A helical minibinder against a PemK/MazF family toxin

The starting design was a minibinder of 78 residues, with four helices, set against a bacterial type II toxin-antitoxin system toxin of the PemK/MazF family.

Target sequence: MNDGATDGGGERPAPKGPLPEEKPQRVKPRIIAAPKIRQLYWCDFWRDSQLPEMWKTRPVVVVSYKNALHGPCLVVPTSTDPQDDNRWAYKLSSSVDGQTSWAVCNQPSTIAPSRLSQVRGKIPLVSEADFNEILARLMAWLPKPFDLEK

Starting design: DEEEDAEMDREFNAYLRELLKSKRLTPYQKEMVRRLIAANEAEERGEISEEEMAEAQAQYMEALPLQYLFAFAWRRLQ

Computed backbone of the complex, before any changes:
């Protein structure tokens, strides 16, 4: 996102065609190893989020397998707001960073691992039971890939 | 456990090869799957840079519909 852009009122360029698109820069990851499935990390979501998109820094559960430190990964965000009206949310069996939390399984995101930072100490894992519940809701929310029958 | 991780890596490559048989994926999507398989195998041999590995993963994740990206993990839990 271009964070220097303001609509300063009186500033205008002359005639325009489309401005050239600029490729964003890679950001060096703060984590040192590739994120692994089931791990929890702090994730810095977009500064230009529009509700109901996720925003702020919040814990996420990694749900993609075999990630590279410099490749994208898939995450499911958590929220500390009660999710009583969201059937796709799952209340985690253990607190995350000392707070009761829900995995919001209808908002998966592809993110760069440079958005991730480690929780202090050992990298936490959601339990296998919690992870099963997260994946079940995610897969029920998405169309099934019918040509990959068991 | 390193043995469990190696087994999961083998299962993931088998899943990717299953995608090549899909009747719903386009030839382009299947090519991105083939590139990821090759990248994973090269990584096992230490014959690929981190940048090349990341590019193969990015192309795969960009090309495939989201449900195919999650299906491996979900099927493993069945």
């Amino acid at each position: 996102m271009n964070d220097g852009a303001t609509d300063g009122g009186g500033e205008r360029p002359a005639p325009k065609g489309p401005l050239p698109e600029e490729k964003p820069q890679r950001v060096k990851p703060r984590i040192i190893a590739a994120p692994k499935i089931r791990q929890l990390y702090w994730c810095d979501f977009w500064r230009d989020s529009q509700l109901p998109e996720m925003w702020k820094t919040r814990p996420v559960v990694v749900v993609s397998y075999k990630n590279a430190l410099h490749g994208p990964c898939l995450v499911v965000p958590t929220s500390t707001d009660p999710q009583d009206d969201n059937r796709w949310a799952y209340k985690l069996s253990s607190s995350v960073d000392g707070q009761t939390s829900w995995a919001v399984c209808n908002q998966p995101s592809t993110i760069a691992p440079s958005r991730l930072s480690q929780v202090r100490g050992k990298i936490p894992l959601v339990s296998e039971a919690d992870f099963n519940e997260i994946l079940a809701r995610l897969m029920a929310w998405l169309p099934k890939p019918f040509d990959l029958e068991k | 456990d390193e043995e469990e991780d190696a087994e999961m890596d083998r299962e993931f490559n088998a899943y990717l090869r299953e995608l090549l048989k899909s009747k719903r994926l386009t030839p382009y999507q299947k090519e991105m799957v083939r590139r990821l398989i090759a990248a994973n195998e090269a990584e096992e041999r230490g014959e690929i840079s981190e940048e090349e590995m990341a590019e193969a993963q990015a192309q795969y994740m960009e090309a495939l519909p989201l449900q195919y990206l999650f299906a491996f993990a979900w099927r493993r839990l069945q």

The binder's first helix lay against target Y65 and K66 and, farther along, L148. Its second helix also reached target K66, while the third rested on target H70, P72 and C73. The fourth covered a largely nonpolar surface that included target L74, L135, L138, M139, L142 and P145.

The structures and all effects on binding came from a predictive model, and none was measured. Each trial made one mutation in the template, meaning the best binder up to that point.

The first trial was M61L, in the third helix, where methionine touched target P72 and C73. The design ranked higher and became the template. Leucine kept the contact with target P72 and met L74 in place of C73. A less flexible nonpolar side chain may have suited this patch in the starting design.

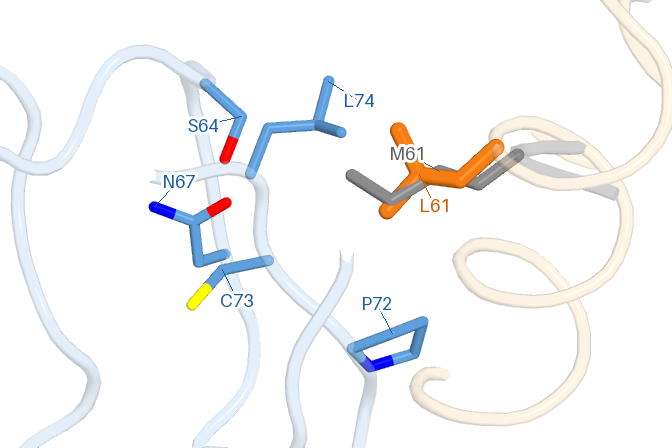
M61L beside target P72, C73 and L74, with the old side chain in gray, the new one in orange and target residues in blue. Here and below, any dashes link polar atoms that lie close in one sampled model; the text follows the consensus of the predictions, so the two can differ.

Next came F70A, in the fourth helix. The phenylalanine lay among target V63, L74, P108, L138 and L142. Predicted affinity rose, and the mutation was carried forward. Alanine retained only target L138, but binder A73 now reached target F131. The ring may have been too bulky to let the helix settle, even though it touched more of the target.

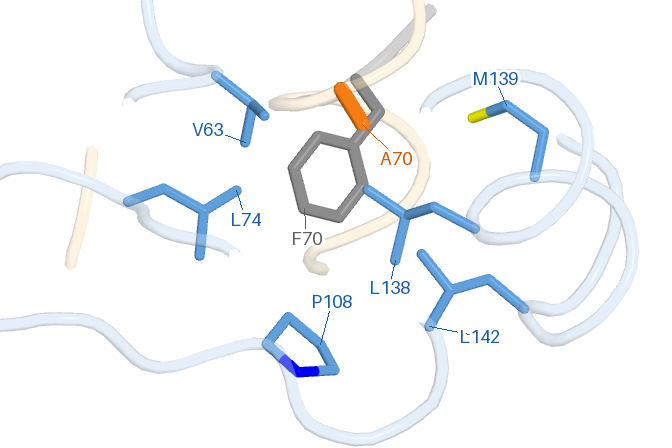
F70A among target V63, L74, P108, L138 and L142.

A71V changed the neighboring alanine, which just grazed target M139 and P145. The design ranked far lower. Valine pressed against target P145, while binder A70 and A73 lost their contacts with target L138 and F131. The branched side chain probably nudged the helix out of place, and valine is also less suited to a helix than alanine.

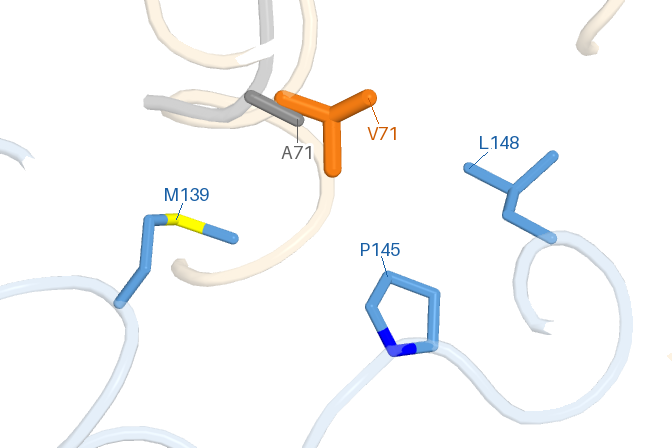
A71V near target M139, P145 and L148.

In the second helix, L36K replaced a leucine that had no consistent contact with the target. Predicted affinity was far higher, and this became the template, now carrying M61L, F70A and L36K. The lysine formed a hydrogen bond to the backbone of target K66, and binder L61 picked up target C73. Lysine is long and ends in a hydrogen bond donor, so it could reach a backbone carbonyl that leucine had no way to use. That bond is a likely source of the gain.

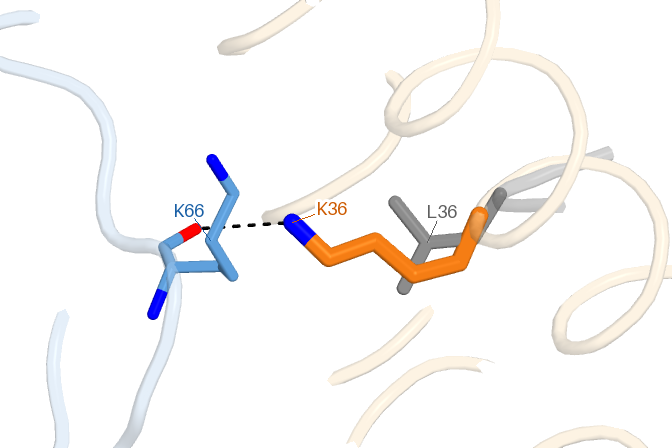
L36K beside target K66.

A54S altered a third-helix alanine resting against target H70. The ranking was essentially unchanged, so the template stayed. Serine kept that contact and added a hydrogen bond to the backbone of the same histidine. The bond may only have repaid the cost of taking the hydroxyl out of water.

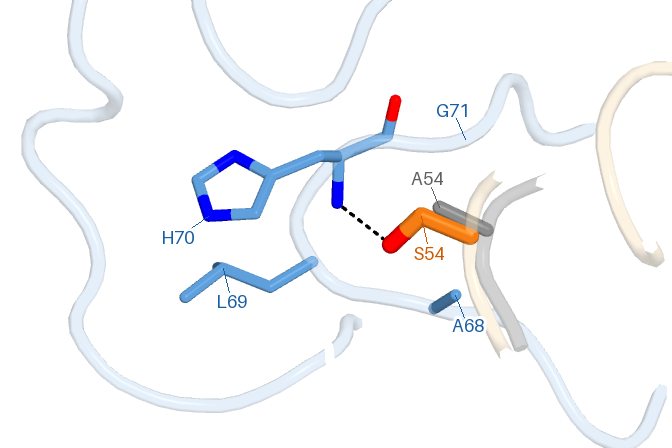
A54S beside the target loop from A68 to G71.

R75S took a fourth-helix arginine that only brushed target L148 and K150. Predicted affinity fell sharply. Serine made no lasting contact, and binder Y15 and L19 both lost hold of target L148. The long arginine may have helped organize the surface around that leucine, despite touching it so lightly.

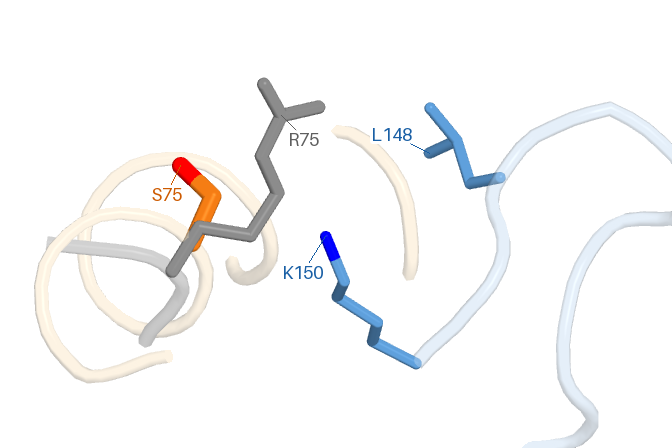
R75S near target L148 and K150.

The trial of Y15M turned to the first helix, where tyrosine lay against target L148. This design ranked well below the template. Methionine still touched that leucine, but binder L66 and A70 lost target L74 and L138. Perhaps the broad, rigid ring supported the binder's fit in a way that a flexible chain could not.

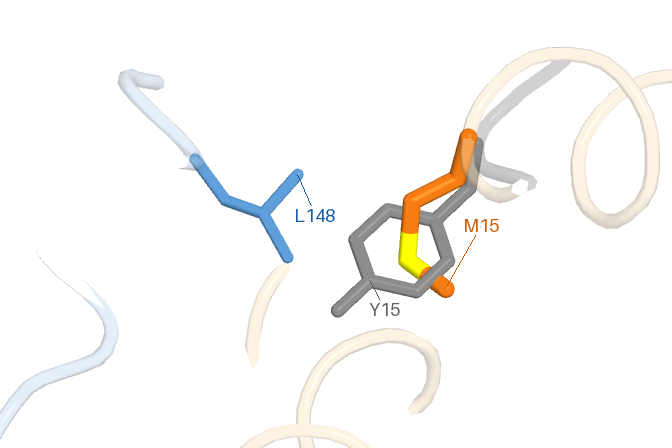
Y15M beside target L148.

L77A shortened a leucine near the end of the fourth helix, in contact with target F131 and N132. Predicted affinity held about level, and the mutation was not kept. Alanine still met target N132 but no longer F131. The leucine's extra reach apparently contributed little at this edge of the interface.

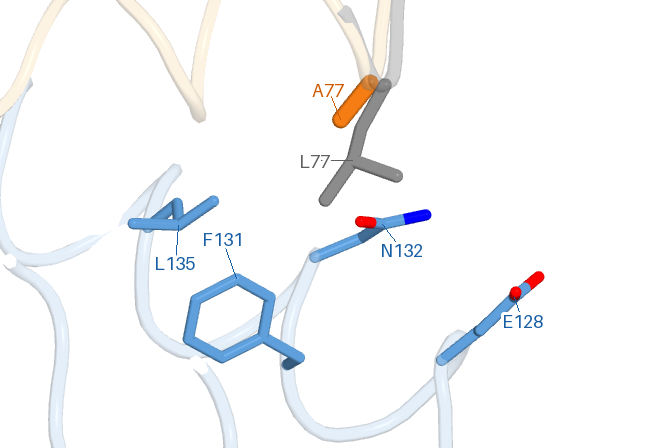
L77A near target F131, N132 and L135.

With L19Y, the position was another first-helix residue touching target L148. The result was a much lower predicted affinity. Tyrosine maintained the contact, but binder Y15 lost its own with that leucine, and binder A70 lost target L138. The larger ring probably crowded a group of side chains that needed a close fit.

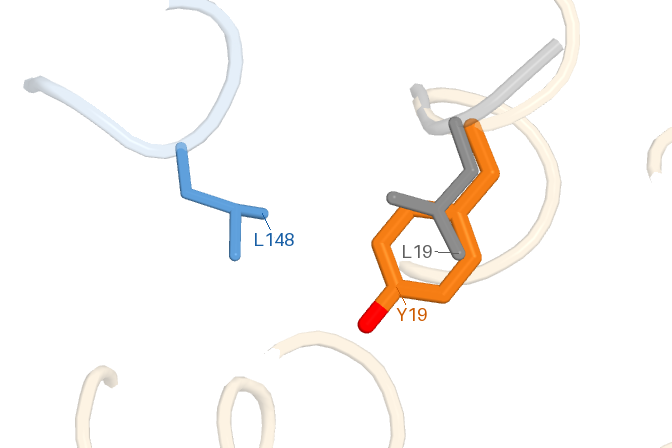
L19Y beside target L148.

W74R replaced the fourth-helix tryptophan that covered target L135, A136 and M139. The design dropped a long way in the ranking. Arginine touched the same residues and added a hydrogen bond to target N132, while binder Y68 lost its bond to target D147. A narrow, charged side chain was probably a poor substitute for a broad ring over this nonpolar patch, even with the new bond.

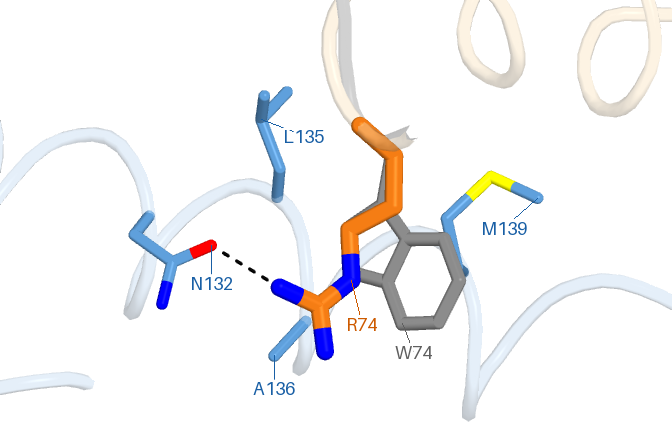
W74R with target N132, L135, A136 and M139.

In E43P, the original second-helix glutamate formed a salt bridge with target K66. The design ranked about even with the template and was not carried forward. Proline had no stable contact with the target. The bridge seemed dispensable, possibly because binder D9 and K36 also engaged that lysine, and even a residue that often disturbs helices was tolerated here.

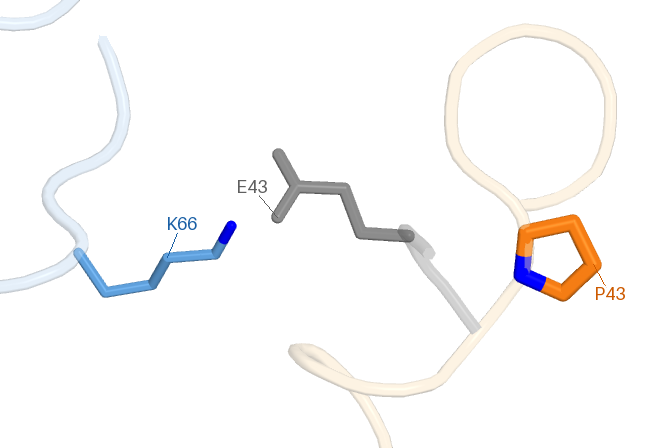
E43P near target K66.

L19A returned to the binder leucine that lay against target L148. Predicted affinity was far lower. Alanine scarcely reached that residue, and binder Y68 and A70 lost close packing with target D147 and L138. Since both a larger and a smaller side chain did badly, this position appeared to need something close to leucine's size and shape.

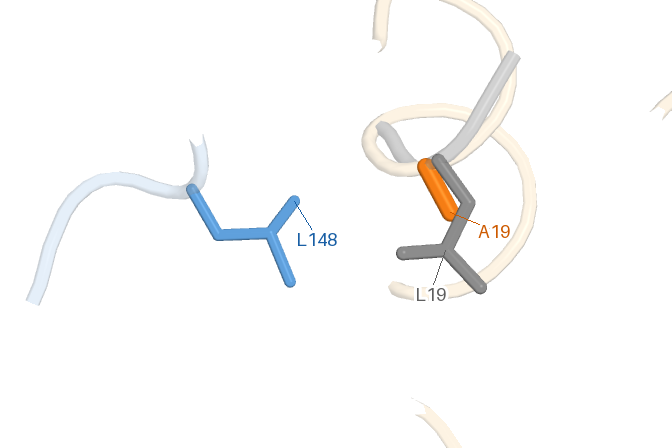
L19A near target L148.

The next trial, L61N, changed the leucine that now touched target P72 and C73. It ranked lower. Asparagine kept only the proline contact, and binder Q57 lost its hydrogen bond to target N67. Asparagine is near leucine in size, so its polar amide was the likelier problem on this nonpolar patch.

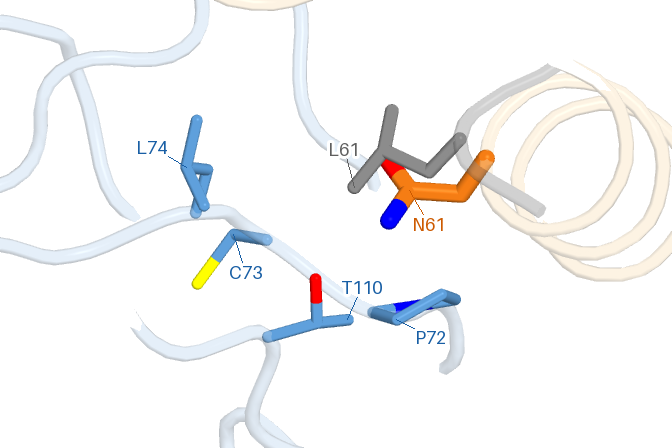
L61N near target P72, C73, L74 and T110.

F72Y added a hydroxyl to the fourth-helix phenylalanine that rested against target Y65. Predicted affinity fell steeply. The tyrosine still met that residue and no contact was lost, so the contacts do not explain the result. One possibility is that the hydroxyl sat in a tight space without a hydrogen bonding partner.

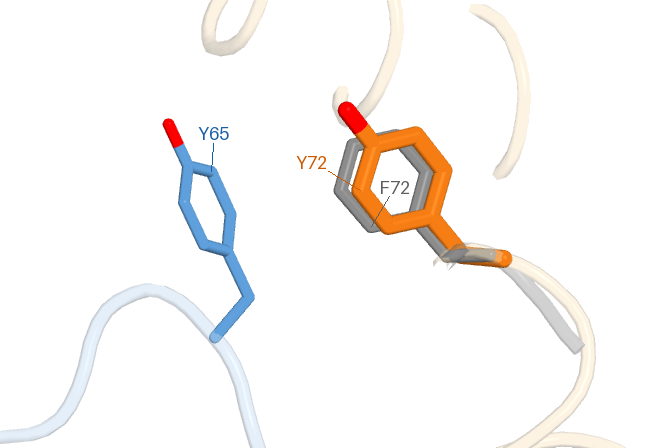
F72Y beside target Y65.

A73S also introduced a hydroxyl, at the alanine touching target F131. The design ranked below the template. Serine was only loosely in touch with target I37, V63, F131 and L135. All of these are nonpolar, and they presumably suited a plain methyl group better.

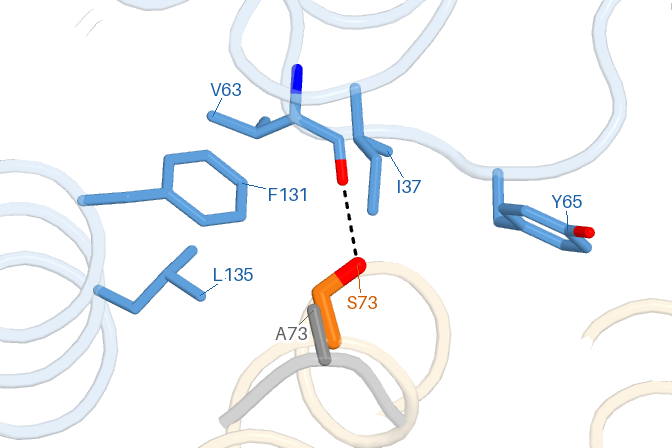
A73S among target I37, V63, Y65, F131 and L135.

L61M restored the original methionine in place of the leucine against target P72 and C73. Predicted affinity was about the same, and the template kept its leucine. Methionine touched both residues as well as target L74. Leucine's earlier advantage did not show with F70A and L36K present, which suggests that nonpolar character mattered more here than exact shape.

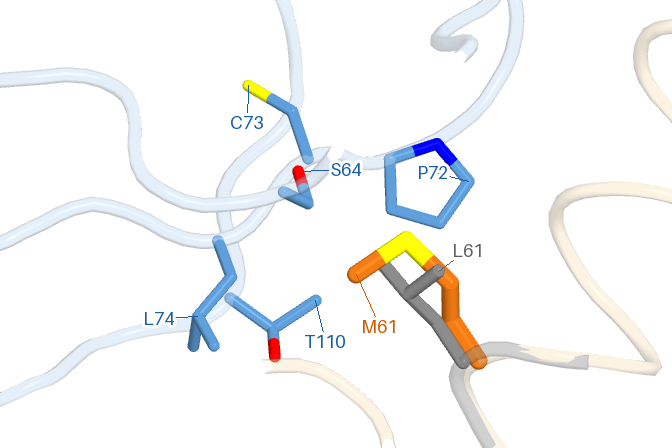
L61M beside target P72, C73 and L74.

In the first helix, F12M replaced a phenylalanine lying against target Y65 and K66. Predicted affinity fell. Methionine reached both, but binder D9 lost a backbone hydrogen bond with target Y65. A flat aromatic ring may have held this target loop more steadily.

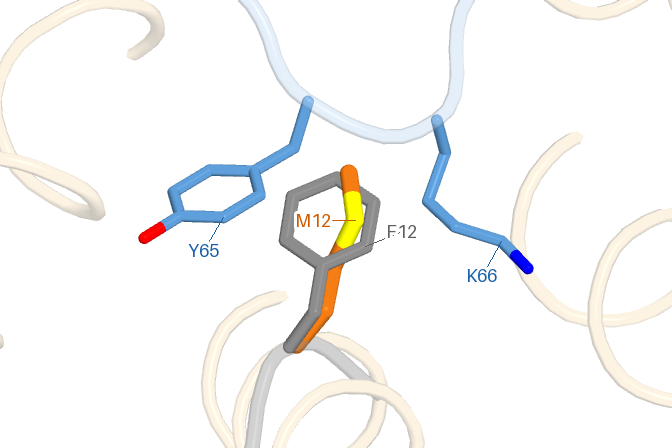
F12M beside target Y65 and K66.

R75M revisited the arginine in faint contact with target L148 and K150. The design ranked lower. Methionine only skimmed target L148, with no other contact changes to account for the decline. It cost less than serine had, which hints that length helped and that arginine's charged tip added something further.

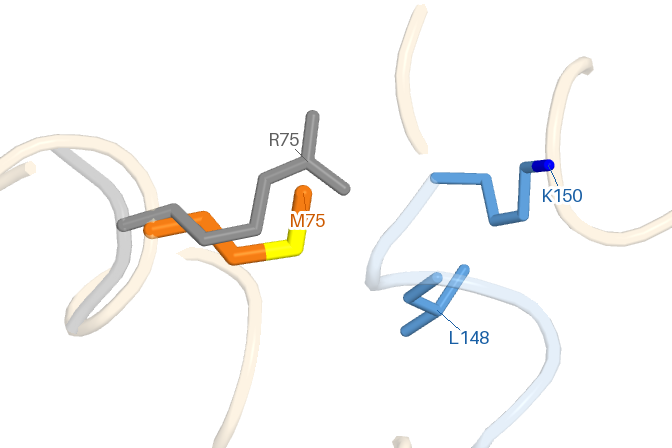
R75M near target L148 and K150.

The best design overall was the one from the fourth trial, carrying L36K, M61L and F70A. It ranked far higher than the starting design, and its interface was predicted with confidence.

Final design: DEEEDAEMDREFNAYLRELLKSKRLTPYQKEMVRRKIAANEAEERGEISEEEMAEAQAQYLEALPLQYLAAFAWRRLQ

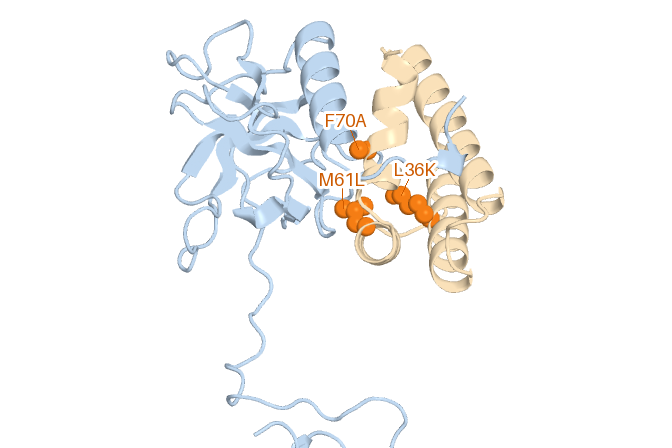
The whole final complex, with the target in pale blue, the binder in pale orange and the side chains that differ from the start as orange spheres.

Taken together, the predictions favored a close fit over a greater number of contacts. Along the target's nonpolar surface, they favored alanine at binder positions 70, 71 and 73, with the broad ring of binder W74 over target L135, A136 and M139. Against target P72 and C73, binder position 61 called for a nonpolar side chain, either leucine or methionine.

Around target Y65 and K66, the predictions favored phenylalanine at binder positions 12 and 72, and a lysine at 36 that could bond to the target backbone. Around target L148, they favored keeping binder Y15, L19 and R75. Binder positions 43, 54 and 77 tolerated the changes tried, without gaining from them.

The changes to avoid, by these predictions, were added bulk at binder positions 70 and 71, polar or charged groups at 61, 72, 73 and 74, methionine in place of the rings at 12 and 15, a much larger or smaller residue at 19, and loss of the arginine at 75.